# Tuning an antibody against an EndoU domain

The starting design is an antibody Fv set against an EndoU domain-containing protein from Bacillaceae.

Target: KTGLNLGEGKAGNDGVELGTKGTGNDSIFSKGAMKHIFHGEVNKKRNTVGYHHESMMGGKIIEVTDPPNQYGVYRAIVEIEGKGKRVPSTFFPKNWNRVQVVDAIKQVYQNKRLIKDNLYEGTLPNGMRIQMRLDSEGKVKTAYPMY

Starting design: VH: EVKLEESGGGLVQPGGSMKLSCAASGFDSDDNSIDWVRQSPEKGLEWVAEIVDQYGESAIHYAESVKGRFTVSRDDSKSSVYLQMNSLRAEDTGIYYCSGNYFDYWGQGTLVTVSA VL: QVVLTQSPGIMSASPGEKVTITCSASSSVSEMYWFQQKPGTSPKLWIYSTSKLASGVPARFRGSGSGTSYSLTISRMEAEDAATYYCQQENPTTYTFGGGTKLEIK

A model of the two together, with the target as the first chain:
Amino acid sequence: KTGLNLGEGKAGNDGVELGTKGTGNDSIFSKGAMKHIFHGEVNKKRNTVGYHHESMMGGKIIEVTDPPNQYGVYRAIVEIEGKGKRVPSTFFPKNWNRVQVVDAIKQVYQNKRLIKDNLYEGTLPNGMRIQMRLDSEGKVKTAYPMY
Amino acid sequence: EVKLEESGGGLVQPGGSMKLSCAASGFDSDDNSIDWVRQSPEKGLEWVAEIVDQYGESAIHYAESVKGRFTVSRDDSKSSVYLQMNSLRAEDTGIYYCSGNYFDYWGQGTLVTVSA
Amino acid sequence: QVVLTQSPGIMSASPGEKVTITCSASSSVSEMYWFQQKPGTSPKLWIYSTSKLASGVPARFRGSGSGTSYSLTISRMEAEDAATYYCQQENPTTYTFGGGTKLEIK
């Protein structure tokens, strides 16, 4: 929140609750969803996909095509692992940490509605819309905000 | 199984318009593309336009030679992609292929002839 | 914009002969793709990611190169290899094909 890390506002051996709160195998997320959303990946079709929140590693912004809107959502042409992505990415606010992104997705998951096929959409209380792709077990494969 | 079939080609005068269809089925809903590629004896293969979808987000790209004149659209209910071609020129003559899944699959092509 | 120049434009090879077709890029590219097309048929993806053979492509084919210089090699020409070969590269928003190399059997 204050530019702090995911799920941690302070250090300590107590550890932060994680994995079991929607970031692990028992969560609403499919295996690989976190990599897809936060780092992007090269898929089985040899294409670069994903990358919806800036991280310290993984993707690079090549050109911002749509500046941050009232929700802080923006769009950009990106490169993942040295290869350009053919679809511009829509990003969650840069000033959010990973926990805030995950929590936003979990919140809209609870009130999502089907758009088509395996694509769903929900809306946060502040009006930001978030779309999600679900797998056959109903788990989130990826999610991104709408600009 | 991916299947692609083009239609809509024919003879048209310079300055005219024509709409091509690509019936496209069997594609992965999470990551797919349809690309239009044309071929003439003079230029060989020439990429024209693309519609690509990745996990709910999409993009349409055009070759510089057709920007402003050609428009790609999609109708998911008919499993079809269209290429609307306006302000046609003799240089647009050729066999038009739709190609799918990043060029893994190709239709048979449809001939477009732009001639006075 | 990247321009791909293929060489030669046309060539003939006898059965068993080694064939090399080249593709030069006007600026550095990260990988190259190759397509085969026989008369009266649609193109087929032949080599992807510079060196990987598409499904069903005979092992006598090889792709190689980096930067601005790429090639397709056939270790021993066979009659069925007579075709036109196109190289292709991609940018984030476009694709470019080379002009093609027509390979004929002697």
């Amino acid at each position: 929140k204050t530019g702090l890390n995911l799920g941690e506002g302070k250090a300590g051996n107590d550890g932060v609750e994680l994995g079991t709160k929607g970031t692990g195998n028992d969560s609403i997320f499919s295996k690989g969803a976190m990599k897809h959303i936060f780092h992007g990946e090269v898929n089985k079709k040899r294409n670069t996909v994903g990358y919806h929140h800036e991280s310290m590693m993984g993707g690079k912004i090549i050109e911002v095509t749509d500046p941050p809107n009232q929700y802080g959502v923006y769009r950009a042409i990106v490169e993942i692992e040295g290869k350009g992505k053919r679809v511009p990415s829509t990003f969650f606010p840069k000033n959010w940490n990973r926990v805030q992104v995950v929590d936003a997705i979990k919140q809209v998951y609870q009130n999502k509605r089907l758009i088509k096929d395996n694509l769903y959409e929900g809306t946060l209380p502040n009006g930001m819309r978030i779309q999600m792709r679900l797998d056959s077990e109903g788990k989130v494969k990826t999610a991104y905000p709408m600009y | 199984e991916v299947k692609l079939e083009e239609s809509g080609g024919g003879l048209v005068q310079p300055g005219g318009s024509m709409k091509l269809s690509c019936a496209a089925s069997g594609f992965d809903s999470d990551d797919n593309s349809i690309d239009w590629v044309r071929q003439s004896p003079e230029k060989g293969l020439e990429w024209v336009a693309e519609i690509v979808d990745q996990y709910g987000e999409s993009a349409i790209h055009y070759a510089e030679s057709v920007k402003g004149r050609f428009t790609v659209s999609r109708d998911d209910s008919k499993s079809s992609v269209y290429l609307q071609m306006n302000s046609l020129r003799a240089e647009d003559t050729g066999i038009y292929y739709c190609s799918g899944n990043y060029f893994d699959y190709w239709g048979q092509g449809t001939l477009v002839t732009v001639s006075a | 914009q990247v321009v791909l120049t293929q060489s030669p434009g046309i060539m003939s090879a006898s059965p068993g002969e080694k064939v090399t077709i080249t593709c030069s890029a006007s600026s550095s590219v990260s990988e190259m793709y190759w397509f085969q097309q026989k008369p009266g048929t649609s193109p087929k993806l032949w080599i992807y990611s510079t060196s990987k053979l598409a499904s069903g492509v005979p092992a006598r084919f090889r792709g190689s190169g980096s930067g601005t210089s790429y090639s397709l090699t056939i270790s021993r020409m066979e009659a069925e290899d007579a075709a036109t070969y196109y190289c292709q590269q991609e940018n984030p928003t476009t694709y470019t094909f080379g002009g093609g190399t027509k390979l004929e059997i002697k």

Numbering runs sequentially along each chain. Every structure and binding effect described here is predicted by computation, and none is measured.

Heavy-chain loops H1 and H3 face the target's Lys45 and Arg46, while H2 lies across its Val49, Val87 and Tyr144. Heavy-chain Glu50 and light-chain Glu90 both pair with the target's Arg86.

## Heavy-chain Asp31→Trp and Glu57→Tyr

Does this candidate outperform the starting design? No, it is predicted to underperform badly.

Heavy-chain Asp31 hydrogen-bonds to the target's Asn43 and Lys45, and Glu57 to its Thr90. Large rings may fit these polar sites poorly, but no reliable pose emerges to show how.

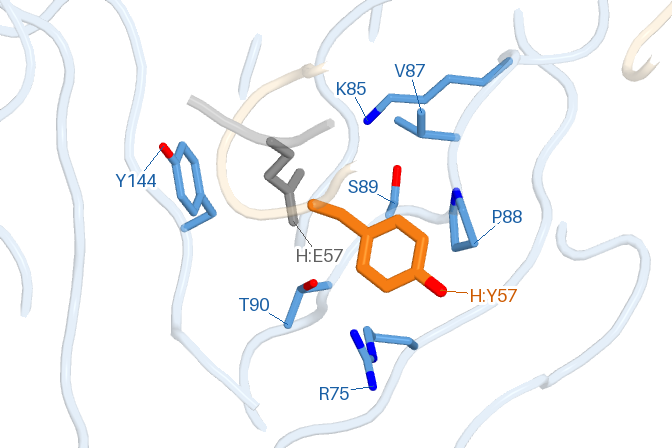
Heavy-chain Glu57→Tyr near target Arg75, Thr90 and Tyr144, with the old side chain gray, the new orange and the target's residues blue. Throughout, dashed lines are the polar contacts of just the one model drawn; the text goes by what most predictions agree on, which may be fewer bonds.

## Heavy-chain Ser29→Asn and Tyr102→Thr, light-chain Thr93→Ser

How should these substitutions compare with the start? Binding is likely comparable, so they are not kept.

Heavy-chain Asn29 settles against the target's Asp117, and Thr102 trades ring packing on target Asn47 for a hydrogen bond to Arg86. Light-chain Ser93 makes no lasting contact. Gains and losses may simply cancel.

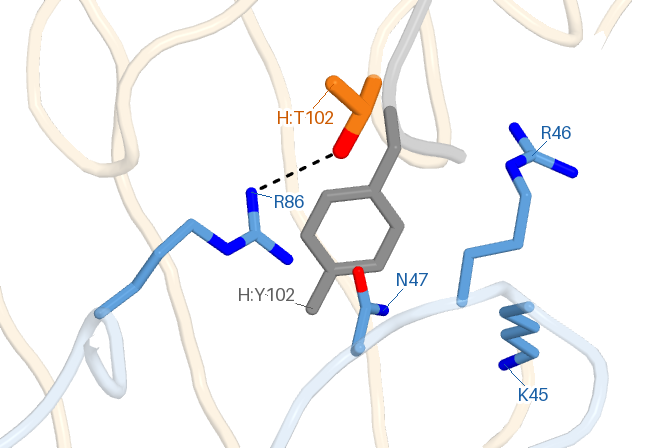
Heavy-chain Tyr102→Thr with target Asn47 and Arg86.

## Heavy-chain Val52→Leu and Gly56→Ser

Would this candidate be preferred for engaging the target? No, the starting design is predicted to bind far better.

In H2, Val52 rests on the target's Val87, and the Gly56 backbone hydrogen-bonds to its Tyr144. Both substitutions add bulk, so crowding is plausible, though the candidate has no dependable pose.

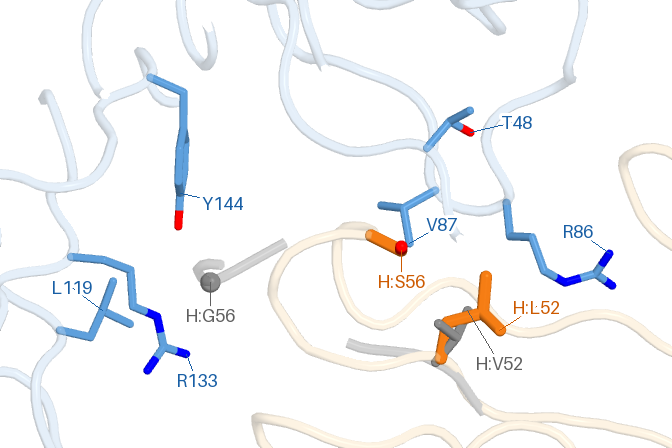
Heavy-chain Val52→Leu and Gly56→Ser, laid onto the earlier pose, near target Val87 and Tyr144.

## Heavy-chain Gly56→Asp and Glu57→Gly

Does this pair bring stronger binding? No, predicted binding matches the start, which stays.

Heavy-chain Asp56 forms a salt bridge with the target's Lys85 and contacts His52 and Tyr144, while Gly57 gives up the hydrogen bonds to target Thr90. Position 56 can therefore take a side chain, perhaps helped by its neighbor shrinking.

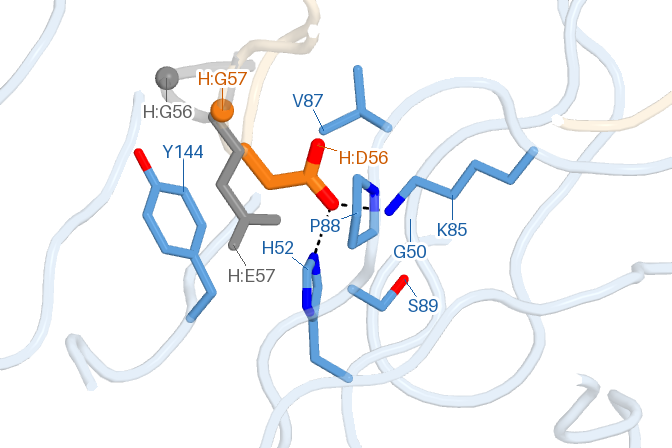
Heavy-chain Gly56→Asp and Glu57→Gly near target His52, Lys85 and Tyr144.

## Heavy-chain Gln54→Glu and Tyr102→Phe

Do these substitutions improve or spoil binding? They are predicted to improve it, making this the best design so far.

Heavy-chain Glu54 keeps glutamine's packing on the target's Val49 and Val87, moves its backbone partner from Thr48 to Gly50, and adds a salt bridge with Lys85. It thus gains charge without changing size. In H3, Phe102 still lies on target Asn47 and now also engages Lys45 and Arg46. Either substitution could be responsible.

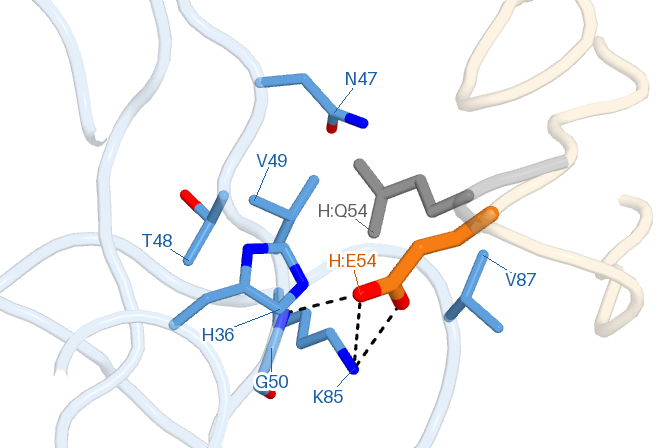
Heavy-chain Gln54→Glu among target Val49, Gly50, Lys85 and Val87.

## Heavy-chain Glu54→Gln and Asp104→Gln

Does this candidate outperform the best design so far? No, it is expected to fall far short.

Two salt bridges disappear, from heavy-chain 54 to the target's Lys85 and from 104 to its Arg46. Glutamine can hydrogen-bond but cannot balance a positive charge, which probably matters on this basic surface.

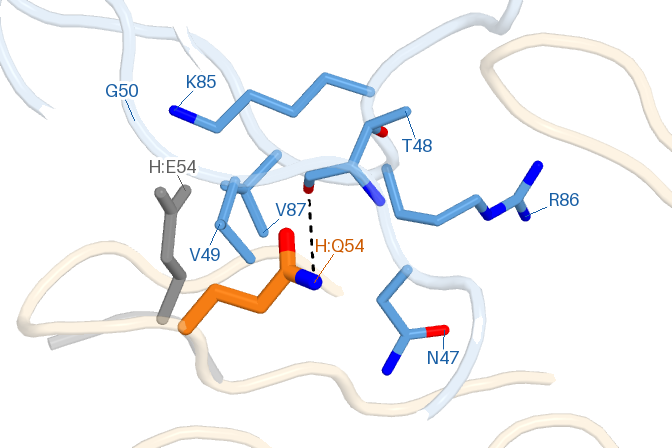
Heavy-chain Glu54→Gln near target Thr48, Gly50 and Lys85.

## Heavy-chain Ser29→Trp, Glu54→Val and Phe102→Glu

What should we expect from these three together? Binding is likely severely impaired.

Valine cannot reproduce heavy-chain Glu54's bridge to the target's Lys85, and Glu102 lacks the ring that lay on its Lys45 and Asn47. Trp29 adds bulk where the backbone bonded to target Arg133. Without a trustworthy pose, we cannot divide the blame.

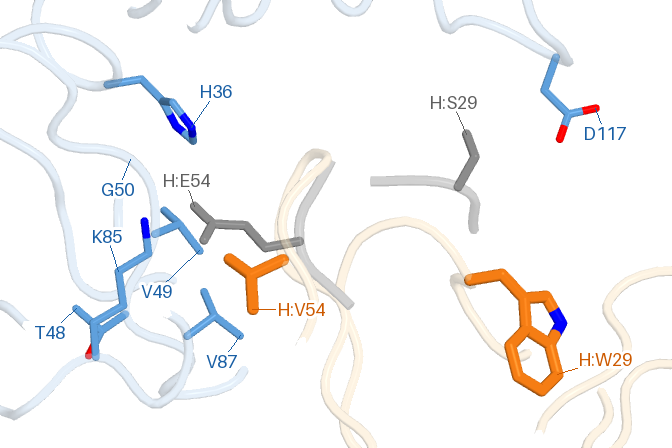
Heavy-chain Ser29→Trp and Glu54→Val near target Val49, Lys85 and Asp117.

## Heavy-chain Glu54→Gln, Asn101→Asp and Phe102→Tyr

Would this candidate be preferred? No, the best design so far is predicted to bind better.

Heavy-chain Asp101 gains a salt bridge to the target's Lys45, and Tyr102 keeps phenylalanine's contacts while adding a hydrogen bond to Asn47. Gln54 again loses target Lys85, which makes it the likeliest cause.

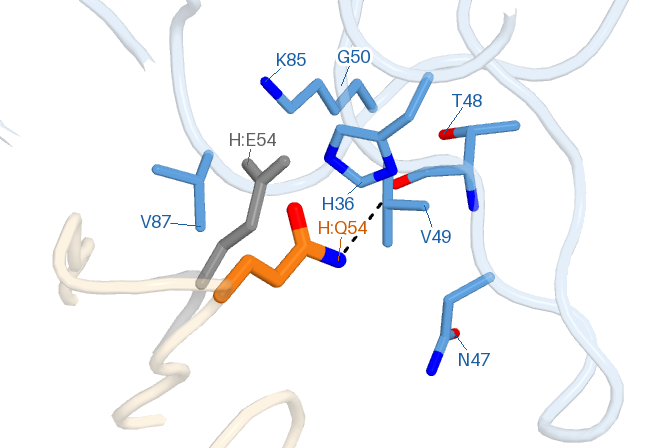
Heavy-chain Glu54→Gln with target Val49, Lys85 and Val87.

## Heavy-chain Ala59→Lys and Asp104→Tyr

Does binding strengthen here? No, it is predicted to weaken sharply.

Heavy-chain Ala59 sat against the target's Val87, whereas lysine brings a positive charge close to its Arg75. Tyr104 leans on target Lys45 and Arg46 but forfeits the salt bridge. The antibody shifts position, plausibly because both changes worsen the charge match.

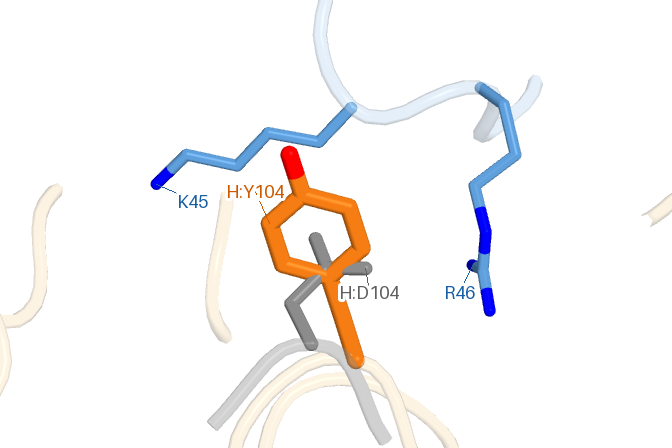
Heavy-chain Asp104→Tyr by target Lys45 and Arg46, with the old binder laid onto the new pose.

## Heavy-chain Glu57→Leu, light-chain Pro92→Tyr

Does this pair help or harm binding? It is predicted to help, and both substitutions carry forward.

In L3, Pro92 only grazed the target's Arg86. Tyrosine covers target Ile62, Ile77 and Gly84, and hydrogen-bonds to Glu79 and Arg86. Heavy-chain Leu57 exchanges polar links with target Arg75 and Thr90 for nonpolar contact with Met146, while staying on Tyr144. Burying more hydrophobic surface is a likely benefit, though neither substitution is tested alone.

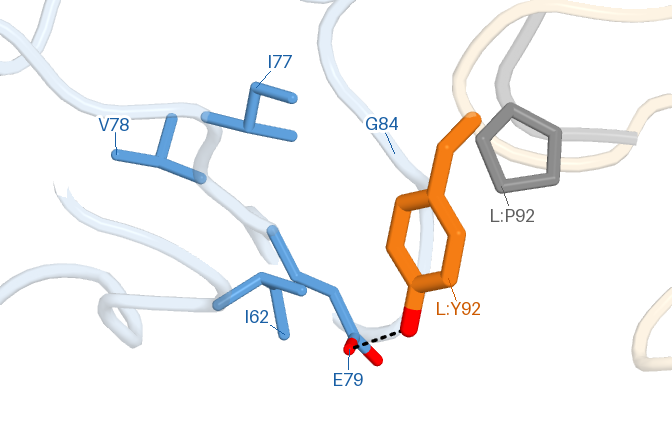
Light-chain Pro92→Tyr with target Ile62, Ile77, Glu79 and Gly84.

## Heavy-chain Asp28→Phe and Leu57→Asp

Does this candidate outperform the new best design? No, its predicted binding is much poorer.

Heavy-chain Phe28 loses the salt bridge to the target's Lys45 and finds no stable partner. Asp57 pairs with target Arg75 but leaves Tyr144 and Met146. The new charge pair apparently cannot cover those losses.

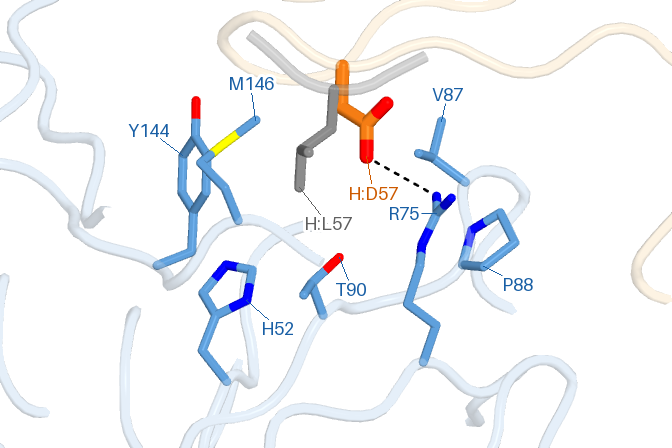
Heavy-chain Leu57→Asp near target Arg75, Tyr144 and Met146.

## Heavy-chain Asn101→Asp, light-chain Ser30→Asn

What outcome is expected for this pair? Binding is likely comparable, and the best design so far stands.

Heavy-chain 101 turns its hydrogen bond with the target's Lys45 into a salt bridge, and light-chain Asn30 reaches the backbone of target Gly82. Lys45 already pairs with heavy-chain Asp28 and Asp31, so another acid may add little.

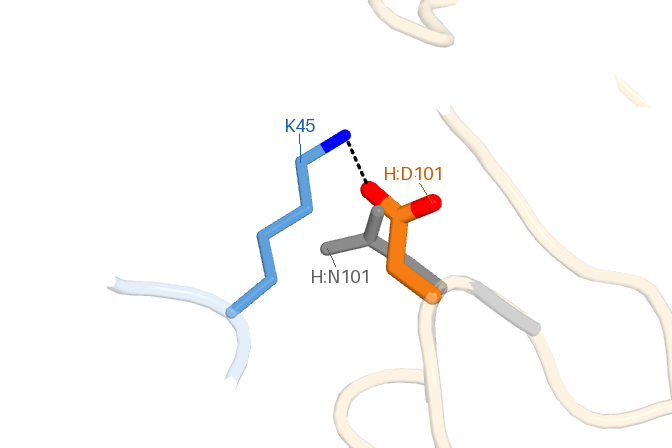
Heavy-chain Asn101→Asp beside target Lys45.

## Heavy-chain Asp31→Trp, light-chain Tyr92→Met

Would this candidate be the preferred binder? No, the best design so far is predicted to be far stronger.

Heavy-chain Trp31 merely rests on the target's Asn43 and Asn47, losing aspartate's hydrogen bonds and its bridge to Lys45. Light-chain Met92 retains only target Gly84, abandoning both isoleucines and Glu79. Both losses probably count.

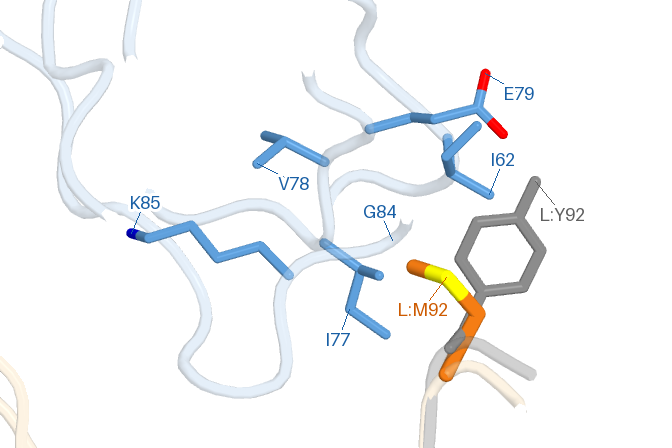
Light-chain Tyr92→Met near target Ile62, Ile77, Glu79 and Gly84.

## Heavy-chain Phe103→Leu, light-chain Ser30→Asn and Thr94→Ser

Do these bring stronger binding? No, the prediction is that it weakens.

Heavy-chain 103 has no lasting target contact before or after, light-chain 94 stays marginal, and Asn30 again bonds to target Gly82. Light-chain Tyr95 loses its hydrogen bond to target Arg86, hinting at altered loop support, but the contacts offer no clear explanation.

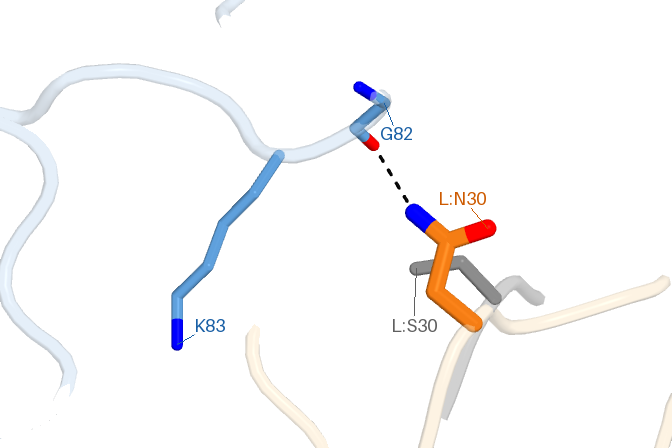
Light-chain Ser30→Asn by target Gly82 and Lys83.

## Heavy-chain Asp28→Thr and Gly56→Thr

Do two threonines improve or spoil binding? They are expected to spoil it considerably.

Heavy-chain Thr56 contacts the target's Leu119 and Tyr144, but Thr28 loses Lys45. The salt bridges from heavy-chain Asp30 to target Lys141 and from Asp31 to Lys45 also go, suggesting a wider loosening of H1.

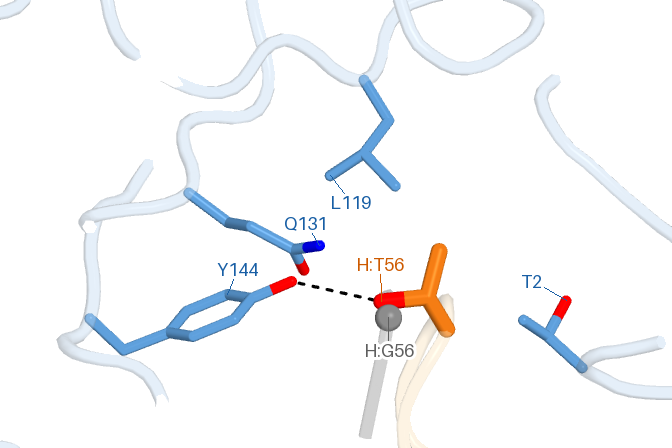
Heavy-chain Gly56→Thr near target Leu119 and Tyr144.

## Heavy-chain Asp53→Gln and Asn101→Asp, light-chain Ser30→Asn

Does this candidate outperform the best design so far? Yes, it is predicted to, and all three substitutions are kept.

Heavy-chain Asp101 again bridges to the target's Lys45, while light-chain Asn30 only brushes its Glu79 and Gly82. That pair made no difference earlier, which points to heavy-chain Gln53, at least in their company. Yet position 53 just skims target Val87 before and after, so its contacts leave the gain unexplained.

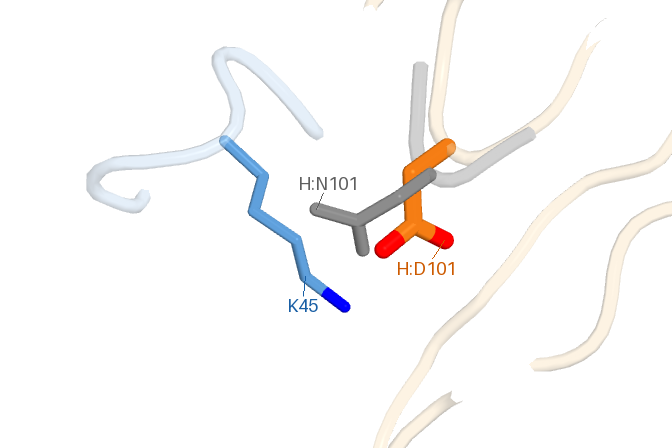
Heavy-chain Asn101→Asp with target Lys45.

## Heavy-chain Ser29→Tyr, light-chain Tyr48→Trp

How are these larger side chains expected to fare? Binding is likely comparable, so neither is adopted.

Heavy-chain Tyr29 stays on the target's Asp117 and reaches Leu119, but loses serine's hydrogen bond to Arg133. In the light-chain framework, Trp48 lies against target Arg46 just as tyrosine did. The extra bulk seems to buy little.

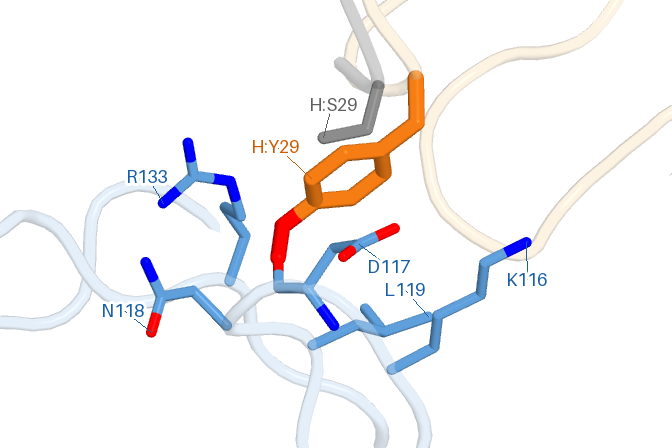
Heavy-chain Ser29→Tyr near target Asp117, Leu119 and Arg133.

## What this target wants

The overall best design carries heavy-chain Asp53→Gln, Gln54→Glu, Glu57→Leu, Asn101→Asp and Tyr102→Phe, with light-chain Ser30→Asn and Pro92→Tyr. It is predicted to bind far better than the start, with a confidently modelled interface.

Final design: VH: EVKLEESGGGLVQPGGSMKLSCAASGFDSDDNSIDWVRQSPEKGLEWVAEIVQEYGLSAIHYAESVKGRFTVSRDDSKSSVYLQMNSLRAEDTGIYYCSGDFFDYWGQGTLVTVSA VL: QVVLTQSPGIMSASPGEKVTITCSASSSVNEMYWFQQKPGTSPKLWIYSTSKLASGVPARFRGSGSGTSYSLTISRMEAEDAATYYCQQENYTTYTFGGGTKLEIK

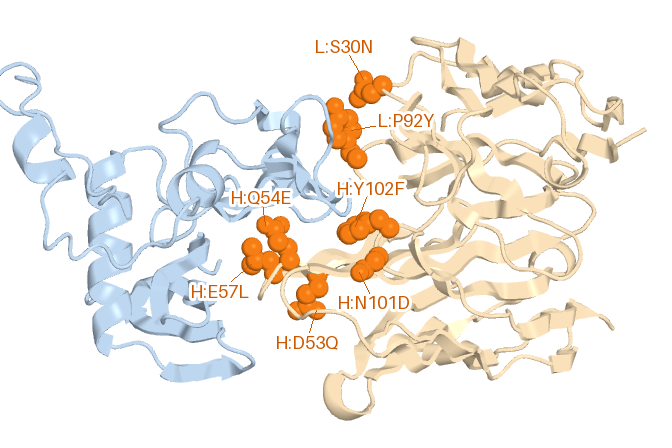
The final complex, with the target pale blue, the binder pale orange and side chains that differ from the start as orange spheres.

The predictions favor acids facing the target's basic residues: heavy-chain Asp28 and Asp31 at Lys45, Asp30 at Arg133 and Lys141, Glu54 at Lys85, and Asp104 at Arg46. Heavy-chain Glu50 and light-chain Glu90 hold target Arg86, though neither is varied.

They also favor well-placed packing: light-chain Tyr92 over the target's Ile62 and Ile77, heavy-chain Leu57 on its Tyr144 and Met146, and Phe102 on its Asn47. Heavy-chain Tyr55 spans target His36, Arg133 and Thr142, compact residues at 52 and 59 suit Val87, and Gln53 appears helpful.

Since substitutions come in groups, the warnings are inferences. The predictions discourage removing the acids at heavy-chain 28, 31, 54 or 104, placing a positive charge near the target's Arg75, losing the light-chain Tyr92 ring, and enlarging heavy-chain Gly56 without making room.